# An antibody Fv against a DUF1127 protein

The surface this antibody covers is mostly helical, with charged side chains set around a patch of leucines and other nonpolar residues. It belongs to a DUF1127 domain-containing protein from Rhodobacterales.

Target: MATLTQTSPIAARPGRLNRITSDMRARFTRWQTYRRTFNELQALSGRELNDLGLSRSAIRSVALDAAYGHRD

Starting Fv: VH: EVQLVESGGGLVQPGGSLRLSCAASGFIDDYIDFHWVRQAPGKGLEWVASISTKDGSTYYADSVKGRFTISADTSKNTAYLQMNSLRAEDTAVYYCARNDEGEFSLFNDYFAYWGQGTLVTVSS VL: DIQMTQSPSSLSASVGDRVTITCRASQSISIFLAWYQQKPGKAPKLLIYSAKFLESGVPSRFSGSRSGTDFTLTISSLQPEDFATYYCQQSKSYPLTFGQGTKVEIK

The two are predicted to dock like this:
């Protein structure tokens, strides 16, 4: 017999608390964009990087730009 | 199955208003950006507006700034484009578009998913 | 604003030909460029993102490359279904901008 475990519903977000949570989520998303971009570029072969006109030393700069370069 | 469906297009006189909707379904992430891109008949693609559902930031092309308002209702997974003070040059097919994985996507401002488009005609 | 200039504006080619379309950015956009295919009466379809990465389901005959602000879309062996208009789009900064398009016609 399966035990019924009640999962918490997603609570409605109050306006002020939603803004704070949204800010933290946006910061986490930026960091994840950095990591994913870095990892995908790092996995490229030397030939594939050459097709992009990138050296391996430029990967971090490109990943930072992807995550944080839309500052306006 | 991932789907974007635009609605609300039609014929309107100059100075008039229309409200476009883009209903999204089948997406895993509910924190995603919505984009509107338009194409005048026989012409190229023009970006119109974007909204980030993460923080509500909005962005507009200069050609529509002050006249168009993008918004989203995340509980309905739907974006809207309120178009006021319409001009003949706003005549176009309006596409709704989204990036690939919402808040986790690589390079958020490319358009992996597109709706079928809705035609807006501004004519006397 | 970043302007994207595509060339050529149109071309005709035979099935099996190697086709090259170029796109130049008016300033540096790093690798943040996408390529789209659009067939008449249809929405655009993403082919390539970040200058080189093939979108899922896109045939391997499509490829992308970058040298500075010059970007290239190559179709290694043109097929009848590749008759379409192709657009580049920079995703570096707002306002997001597209090239004017390149129409590819099959002889």
């Amino acid at each position: 017999m399966a035990t019924l475990t009640q999962t918490s519903p997603i609570a409605a977000r109050p306006g002020r608390l939603n803004r704070i949570t949204s800010d933290m989520r946006a910061r986490f998303t930026r960091w994840q964009t950095y990591r994913r971009t870095f990892n995908e570029l790092q996995a490229l072969s030397g030939r594939e990087l050459n097709d992009l006109g990138l050296s391996r030393s430029a990967i971090r700069s490109v990943a930072l730009d992807a995550a944080y370069g839309h500052r306006d | 199955e991932v789907q974007l469906v635009e609605s609300g297009g039609g014929l309107v006189q100059p100075g008039g208003s229309l409200r476009l909707s883009c209903a999204a379904s089948g997406f895993i992430d509910d924190y995603i950006d919505f984009h509107w891109v338009r194409q005048a008949p026989g012409k190229g693609l023009e970006w119109v507006a974007s909204i980030s559902t993460k923080d509500g930031s909005t962005y507009y092309a200069d050609s529509v700034k002050g006249r168009f308002t993008i918004s989203a209702d995340t509980s309905k997974n739907t974006a809207y484009l309120q178009m006021n003070s319409l001009r003949a040059e706003d005549t176009a097919v309006y596409y709704c578009a989204r990036n690939d994985e919402g808040e986790f996507s690589l390079f958020n401002d490319y358009f992996a998913y597109w709706g079928q488009g809705t035609l807006v005609t501004v004519s006397s | 604003d970043i302007q994207m200039t595509q060339s050529p504006s149109s071309l005709s080619a035979s099935v099996g030909d190697r086709v090259t379309i170029t796109c130049r950015a008016s300033q540096s956009i790093s690798i943040f460029l996408a390529w789209y295919q659009q067939k008449p009466g249809k929405a655009p379809k993403l082919l390539i993102y970040s200058a080189k990465f093939l979108e899922s389901g896109v045939p391997s005959r499509f490829s992308g490359s970058r040298s500075g602000t010059d970007f290239t879309l190559t179709i290694s062996s043109l097929q009848p279904e590749d008759f379409a208009t192709y657009y580049c789009q920079q995703s570096k900064s707002y306002p997001l901008t597209f090239g004017q398009g390149t129409k590819v016609e099959i002889k």

Every structure and outcome here is a computer prediction, and none is measured. Numbering is sequential along each chain, and residues without a VH or VL label belong to the target. Each candidate is built on and compared with the baseline, the best design so far.

## CDR-L1 and contacts across the site

VL S30, in CDR-L1, only grazes V62 and D65. Would you expect VL S30G to hold the target more firmly than the baseline?

Prediction: No, far less firmly. No reliable pose emerges. Such faint contacts do not explain the loss, though glycine's flexibility may unsettle the loop.

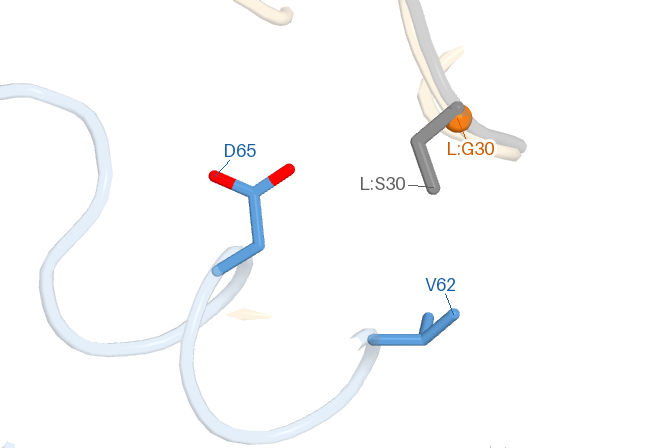
VL S30G overlaid on the earlier pose near V62 and D65, with the old side chain gray, the new orange and the target blue. Each close-up shows one of several predicted models, with close polar atoms joined by dashes; the description keeps to bonds found in a majority of the models.

VH D55 in CDR-H2 brushes S22, VL S30 skims V62 and D65, and VL F53 in CDR-L2 rests on L41 and L44. Is VH D55L/VL S30G/VL F53L predicted to strengthen or weaken binding?

Prediction: It weakens binding greatly, leaving no dependable pose. VL S30G does that alone, so we learn little about either leucine.

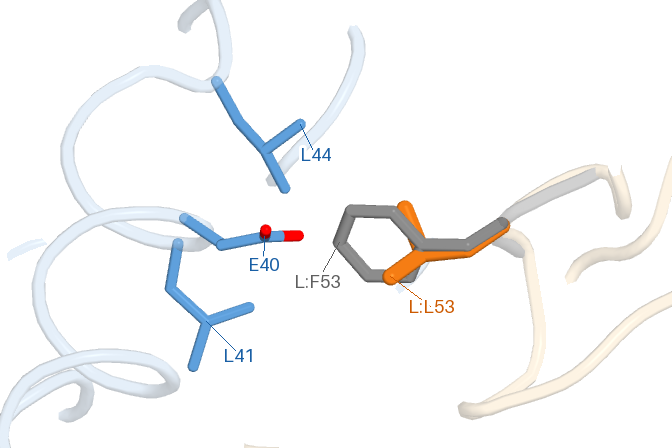
VL F53L overlaid on the earlier pose near E40, L41 and L44.

VH F104 in CDR-H3 lies against Q32, its backbone hydrogen-bonded to R36. VL K92 in CDR-L3 forms a salt bridge with D65, which VL S30 grazes. A colleague expects VH F104K/VL S30R/VL K92V to bind more poorly. Do you agree?

Prediction: Much more poorly, with no convincing pose. Valine cannot keep the salt bridge, and lysine near R36 may be repelled, but these effects cannot be separated.

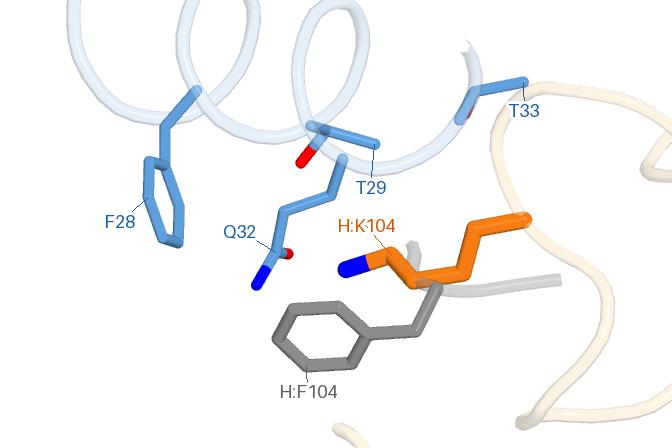
VH F104K overlaid on the earlier pose near F28, T29, Q32 and T33.

VH Y31 in CDR-H1 packs and hydrogen-bonds with R25, VH F107 in CDR-H3 meets T37 and A66, and VL I31 nestles among L41, L52, L54 and V62. Should VH Y31R/VH F107Y/VL I31E make a better binder?

Prediction: No, a far worse one, without a trustworthy pose. Burying glutamate among leucines and setting arginine beside R25 are both plausible costs.

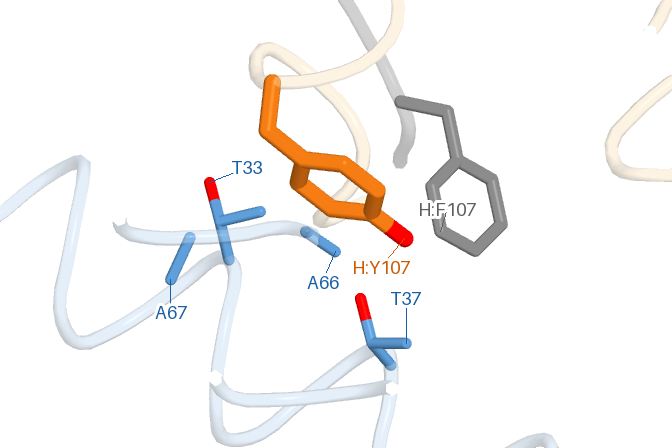
VH F107Y overlaid on the earlier pose near T33, T37, A66 and A67.

## CDR-L2 and the leucine patch

VL S50, in CDR-L2, hardly reaches L52. Is VL S50G likely to be a stronger binder?

Prediction: No, it binds about as well, and the baseline stays. The pose shifts and glycine still grazes L52, suggesting that the hydroxyl contributes little.

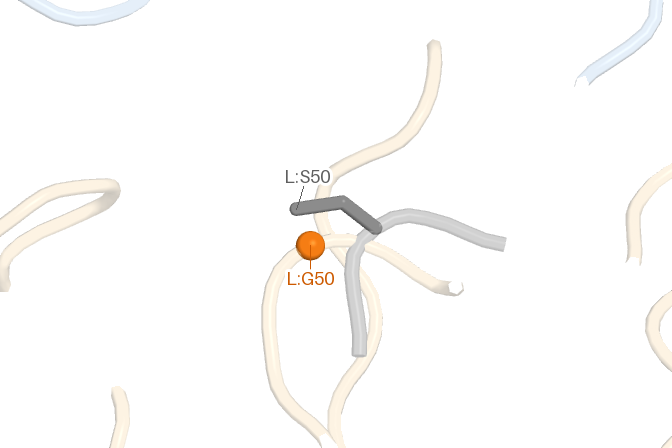
VL S50G, with no target residue near enough to draw.

VL F53 covers L41 and L44. Is VL F53V likely to gain or lose affinity?

Prediction: It loses a great deal, and no credible pose remains. Valine is hydrophobic too, but probably too short to replace the ring across these leucines.

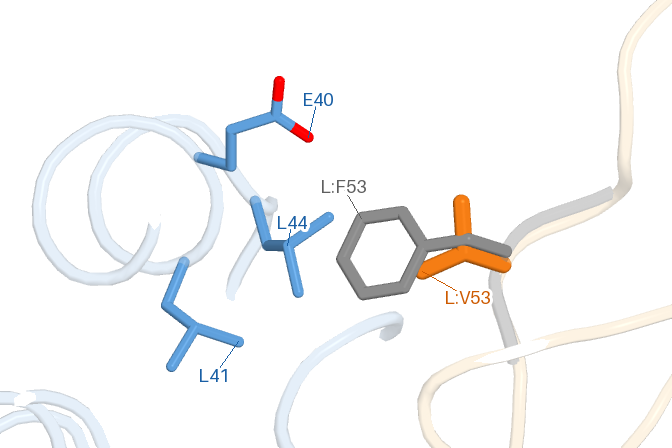
VL F53V overlaid on the earlier pose near E40, L41 and L44.

VH K54 in CDR-H2 leans on T29, its backbone hydrogen-bonded to S22. VH F107 meets T37 and A66, and VL S50 brushes L52. Would you expect a firmer hold from VH K54R/VH F107W/VL S50E?

Prediction: No, a much looser one, with no settled pose. Tryptophan may crowd the helices, or glutamate may suit the leucine patch poorly. Neither is tested alone.

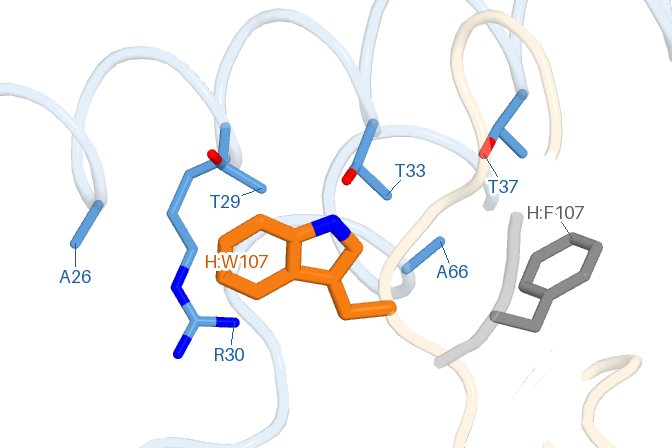
VH F107W overlaid on the earlier pose near A26, T29, R30, T33, T37 and A66.

## CDR-H3 and the helix around R36

VH L106 sits against R36, T37 and E40. Is VH L106Y predicted to strengthen or weaken binding?

Prediction: It strengthens binding and becomes the baseline. In a shifted pose, tyrosine packs on R36, while framework residue VL Y49 gains packing and a hydrogen bond with E40. VH F104 loses its backbone bond to R36, and VL K52 its packing on D51. A flat ring suits arginine, but the benefit may come from the wider repositioning.

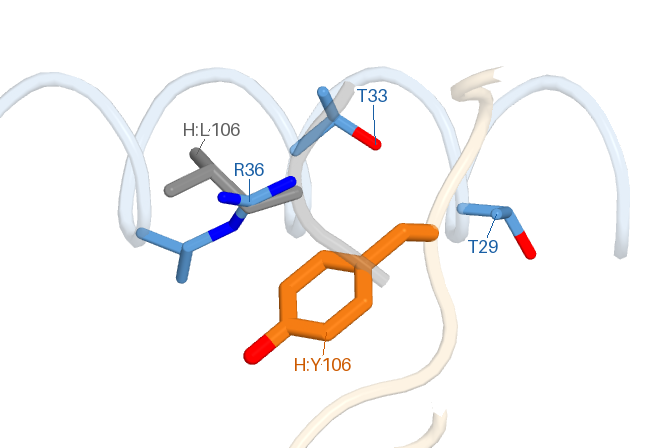
VH L106Y near T29, T33 and R36, with the two binders superimposed.

VH Y106 now rests on R36, and VL F32 on D65 and A66. VL K52 lies along E48 and L52 and forms a salt bridge with D51. My colleague expects poorer binding from VH Y106W/VL F32L/VL K52D. Do you?

Prediction: Far poorer, with no reliable pose. Aspartate facing E48 and D51 is a natural suspect, although the other substitutions may contribute.

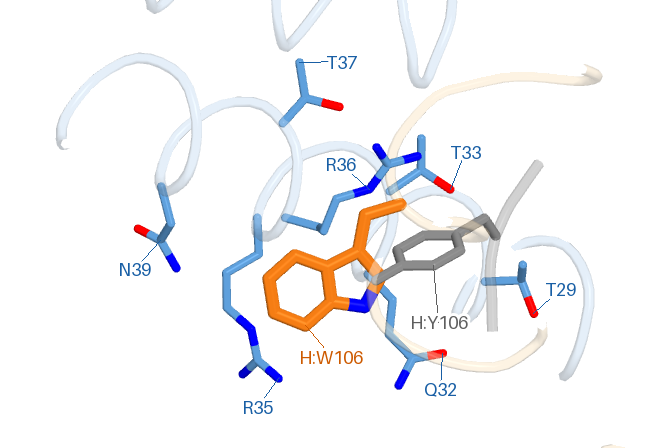
VH Y106W overlaid on the earlier pose near T29, Q32, T33, R35, R36, T37 and N39.

VH K54 contacts S22 and T29, VH N108 skims R36 and R71, and VL K92 pairs with D65. Should VH K54Y/VH N108A/VL K92R make a better binder?

Prediction: No, it is about the same, so the baseline stands. The pose shifts, and the tyrosine lies on R25, A26 and T29. The arginine keeps the salt bridge and hydrogen-bonds to the H70 backbone. The alanine makes no lasting contact and VH F104 leaves Q32, so gains and losses may cancel.

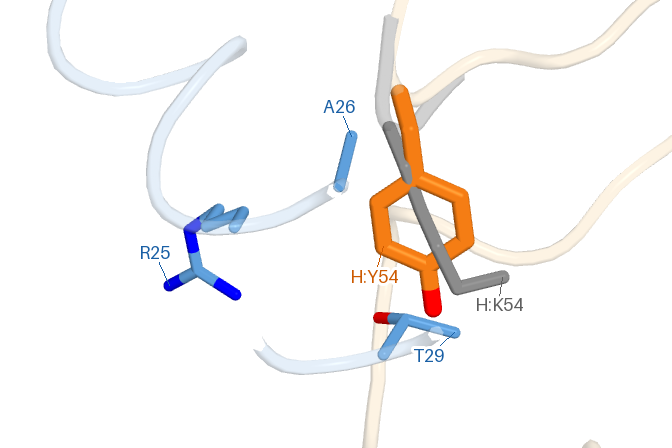
VH K54Y near R25, A26 and T29.

VH Y59 in CDR-H2 has no steady contact. VH F107 by now packs on A26, T29 and R30, its backbone hydrogen-bonded to T33, and VL F32 covers D65 and A66. Is VH Y59R/VH F107S/VL F32L likely to bind more strongly?

Prediction: Yes, and all three substitutions carry forward. The serine keeps the backbone bond, the leucine packs only on A66, and the arginine finds no steady partner. As the pose shifts, VH K54 gains R25 and VL I31 loses L54. Less bulk may let CDR-H3 settle, but the contacts do not explain the gain.

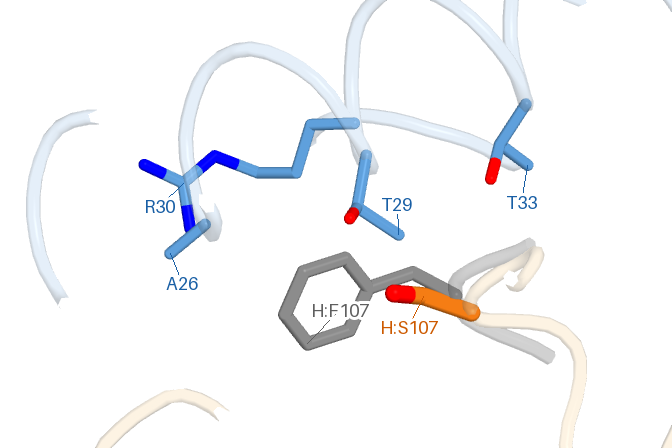
VH F107S near A26, T29, R30 and T33.

## The light chain at D65 and D51

VL S30 still only brushes V62 and D65. Is VL S30Y likely to gain or lose affinity?

Prediction: It loses affinity. Tyrosine packs on D65, but the pose moves and VL K92 loses its salt bridge there. The new packing probably does not repay that loss.

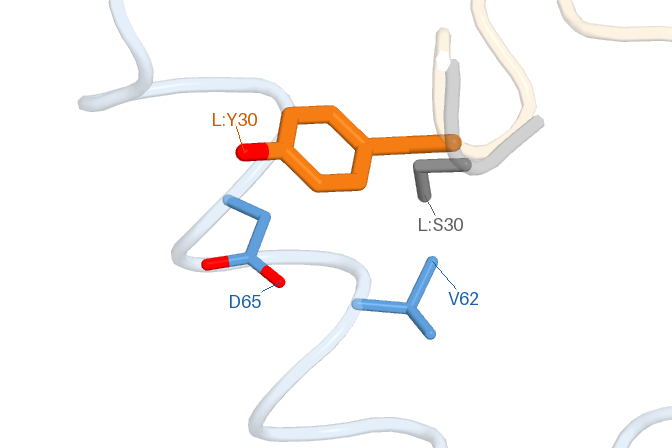
VL S30Y near V62 and D65.

VH N108 grazes T33, T37 and A66. VL K52 contacts E48 and L52 and pairs with D51, while VL S93 hardly reaches R71. Would you expect VH N108K/VL K52N/VL S93D to hold more firmly?

Prediction: No, far less firmly, with no dependable pose. Removing the charge that faces D51 may account for part of this.

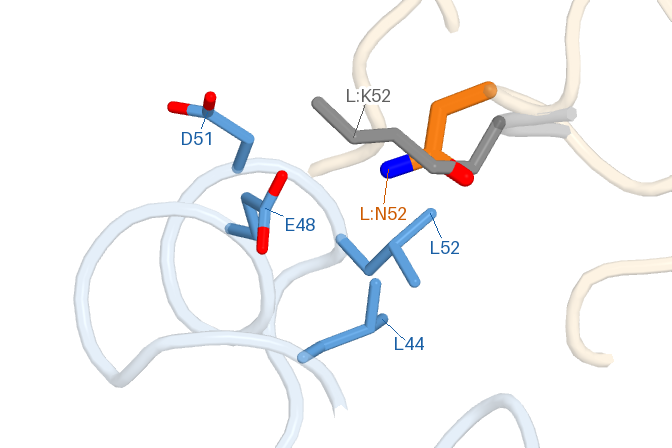
VL K52N near L44, E48, D51 and L52.

VH K54 packs on R25 and T29, VL L32 on A66, and the VL S91 backbone hydrogen-bonds to R71. Is VH K54G/VL L32F/VL S91V predicted to strengthen or weaken binding?

Prediction: It strengthens binding, giving a new baseline with a shifted pose. The glycine backbone bonds to S22, and the valine keeps the R71 bond. The restored phenylalanine spans V62, D65 and A66, and VL I31 regains L54. Fuller nonpolar packing may help, though no single substitution can claim the credit.

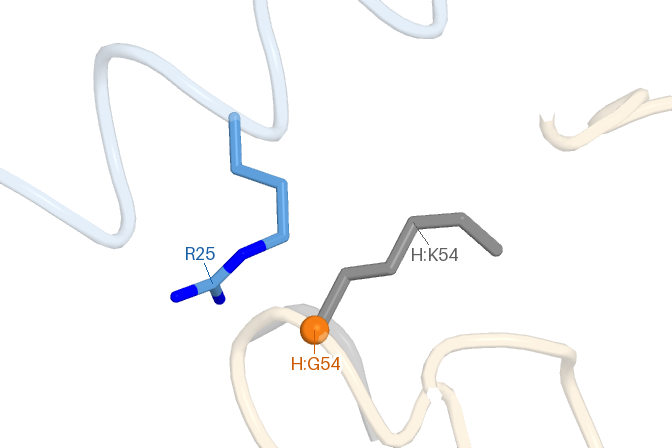
VH K54G near R25, with the two binders superimposed.

VH G102 skims R36, VH F104 rests on Q32, and VL F32 spans V62, D65 and A66. Should we expect poorer binding from VH G102W/VH F104Y/VL F32Y, as my colleague does?

Prediction: Yes, much poorer. VL Y32 hydrogen-bonds to D65 and the backbones of V62 and A66, and the VL K92 backbone bonds to R71. However, VH W102 finds no steady contact and VH Y104 only grazes R36. VH D100 loses its salt bridge with R36, while VH Y106 packing and the VH S107 backbone bond at T33 disappear. Disturbing CDR-H3 apparently outweighs the added hydrogen bonds.

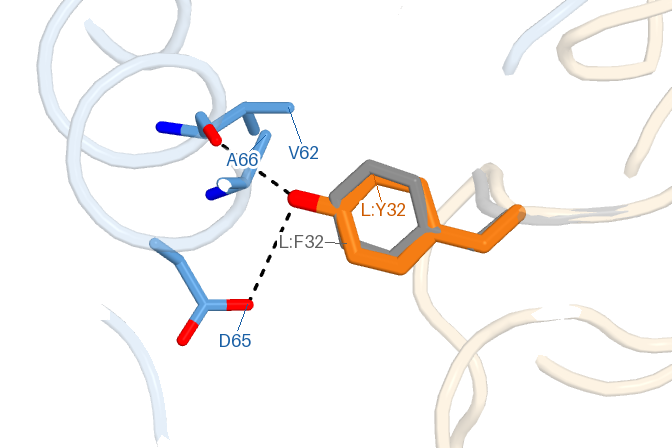
VL F32Y near V62, D65 and A66.

VL K52 runs along L44, E48 and L52 and pairs with D51. Should VL K52N alone make a better binder?

Prediction: No, a worse one. Asparagine packs only on L52. The pose shifts, costing VH Y106 its packing on R36 and VH S107 a hydrogen bond to T33. Lysine's length and charge both seem useful here.

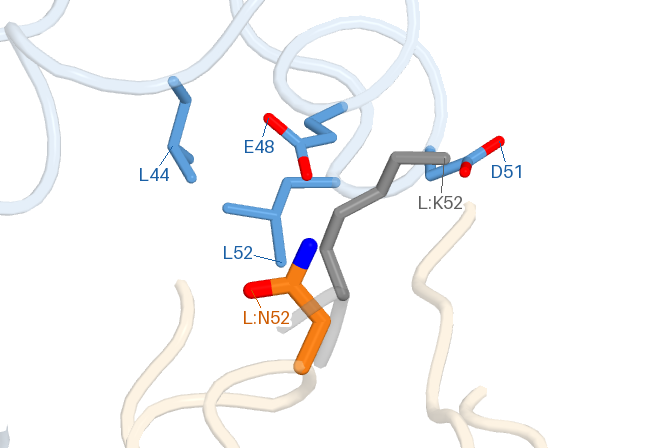
VL K52N near L44, E48, D51 and L52.

## What the target wants

The best design carries VH K54G/Y59R/L106Y/F107S and VL S91V. It is predicted to bind far better than the start, with a confidently modelled interface.

Final Fv: VH: EVQLVESGGGLVQPGGSLRLSCAASGFIDDYIDFHWVRQAPGKGLEWVASISTGDGSTRYADSVKGRFTISADTSKNTAYLQMNSLRAEDTAVYYCARNDEGEFSYSNDYFAYWGQGTLVTVSS VL: DIQMTQSPSSLSASVGDRVTITCRASQSISIFLAWYQQKPGKAPKLLIYSAKFLESGVPSRFSGSRSGTDFTLTISSLQPEDFATYYCQQVKSYPLTFGQGTKVEIK

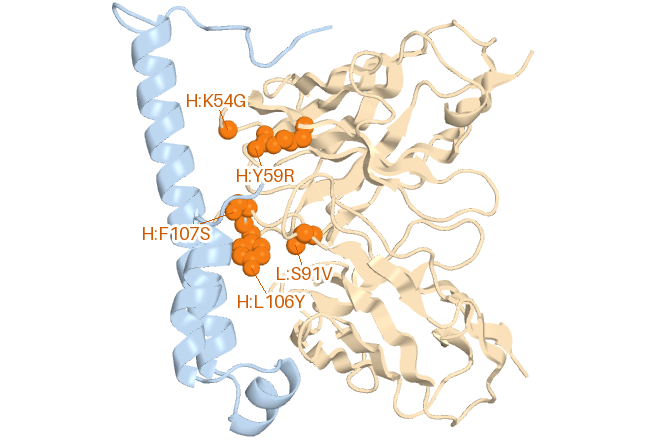
The final complex, with the target pale blue, the binder pale orange and side chains that differ from the start as orange spheres.

The predictions favor nonpolar cover over L41, L44, L54, V62 and A66, supplied by VL I31, F32 and F53. Around that patch they favor complementary charges: VL K52 with D51, VL K92 with D65, VH R59 with D72, VH D100 with R36 and VH D109 with R71. Many of these contacts are never tested singly.

Along the helix from R25 to E40, the favored design places rings at VH Y31, F104 and Y106 and VL Y49, with small, polar VH S107 bonding to T33. Backbone hydrogen bonds add anchors, from VH G54 to S22, VL R66 to D51 and G53, and VL V91 and Y94 to R71.

The clearest things to avoid, by these predictions, are glycine or tyrosine at VL 30, valine at VL 53 and asparagine at VL 52. Acids against the leucine patch or D51, and tryptophans in CDR-H3, also look unfavorable, although they appear only alongside other substitutions.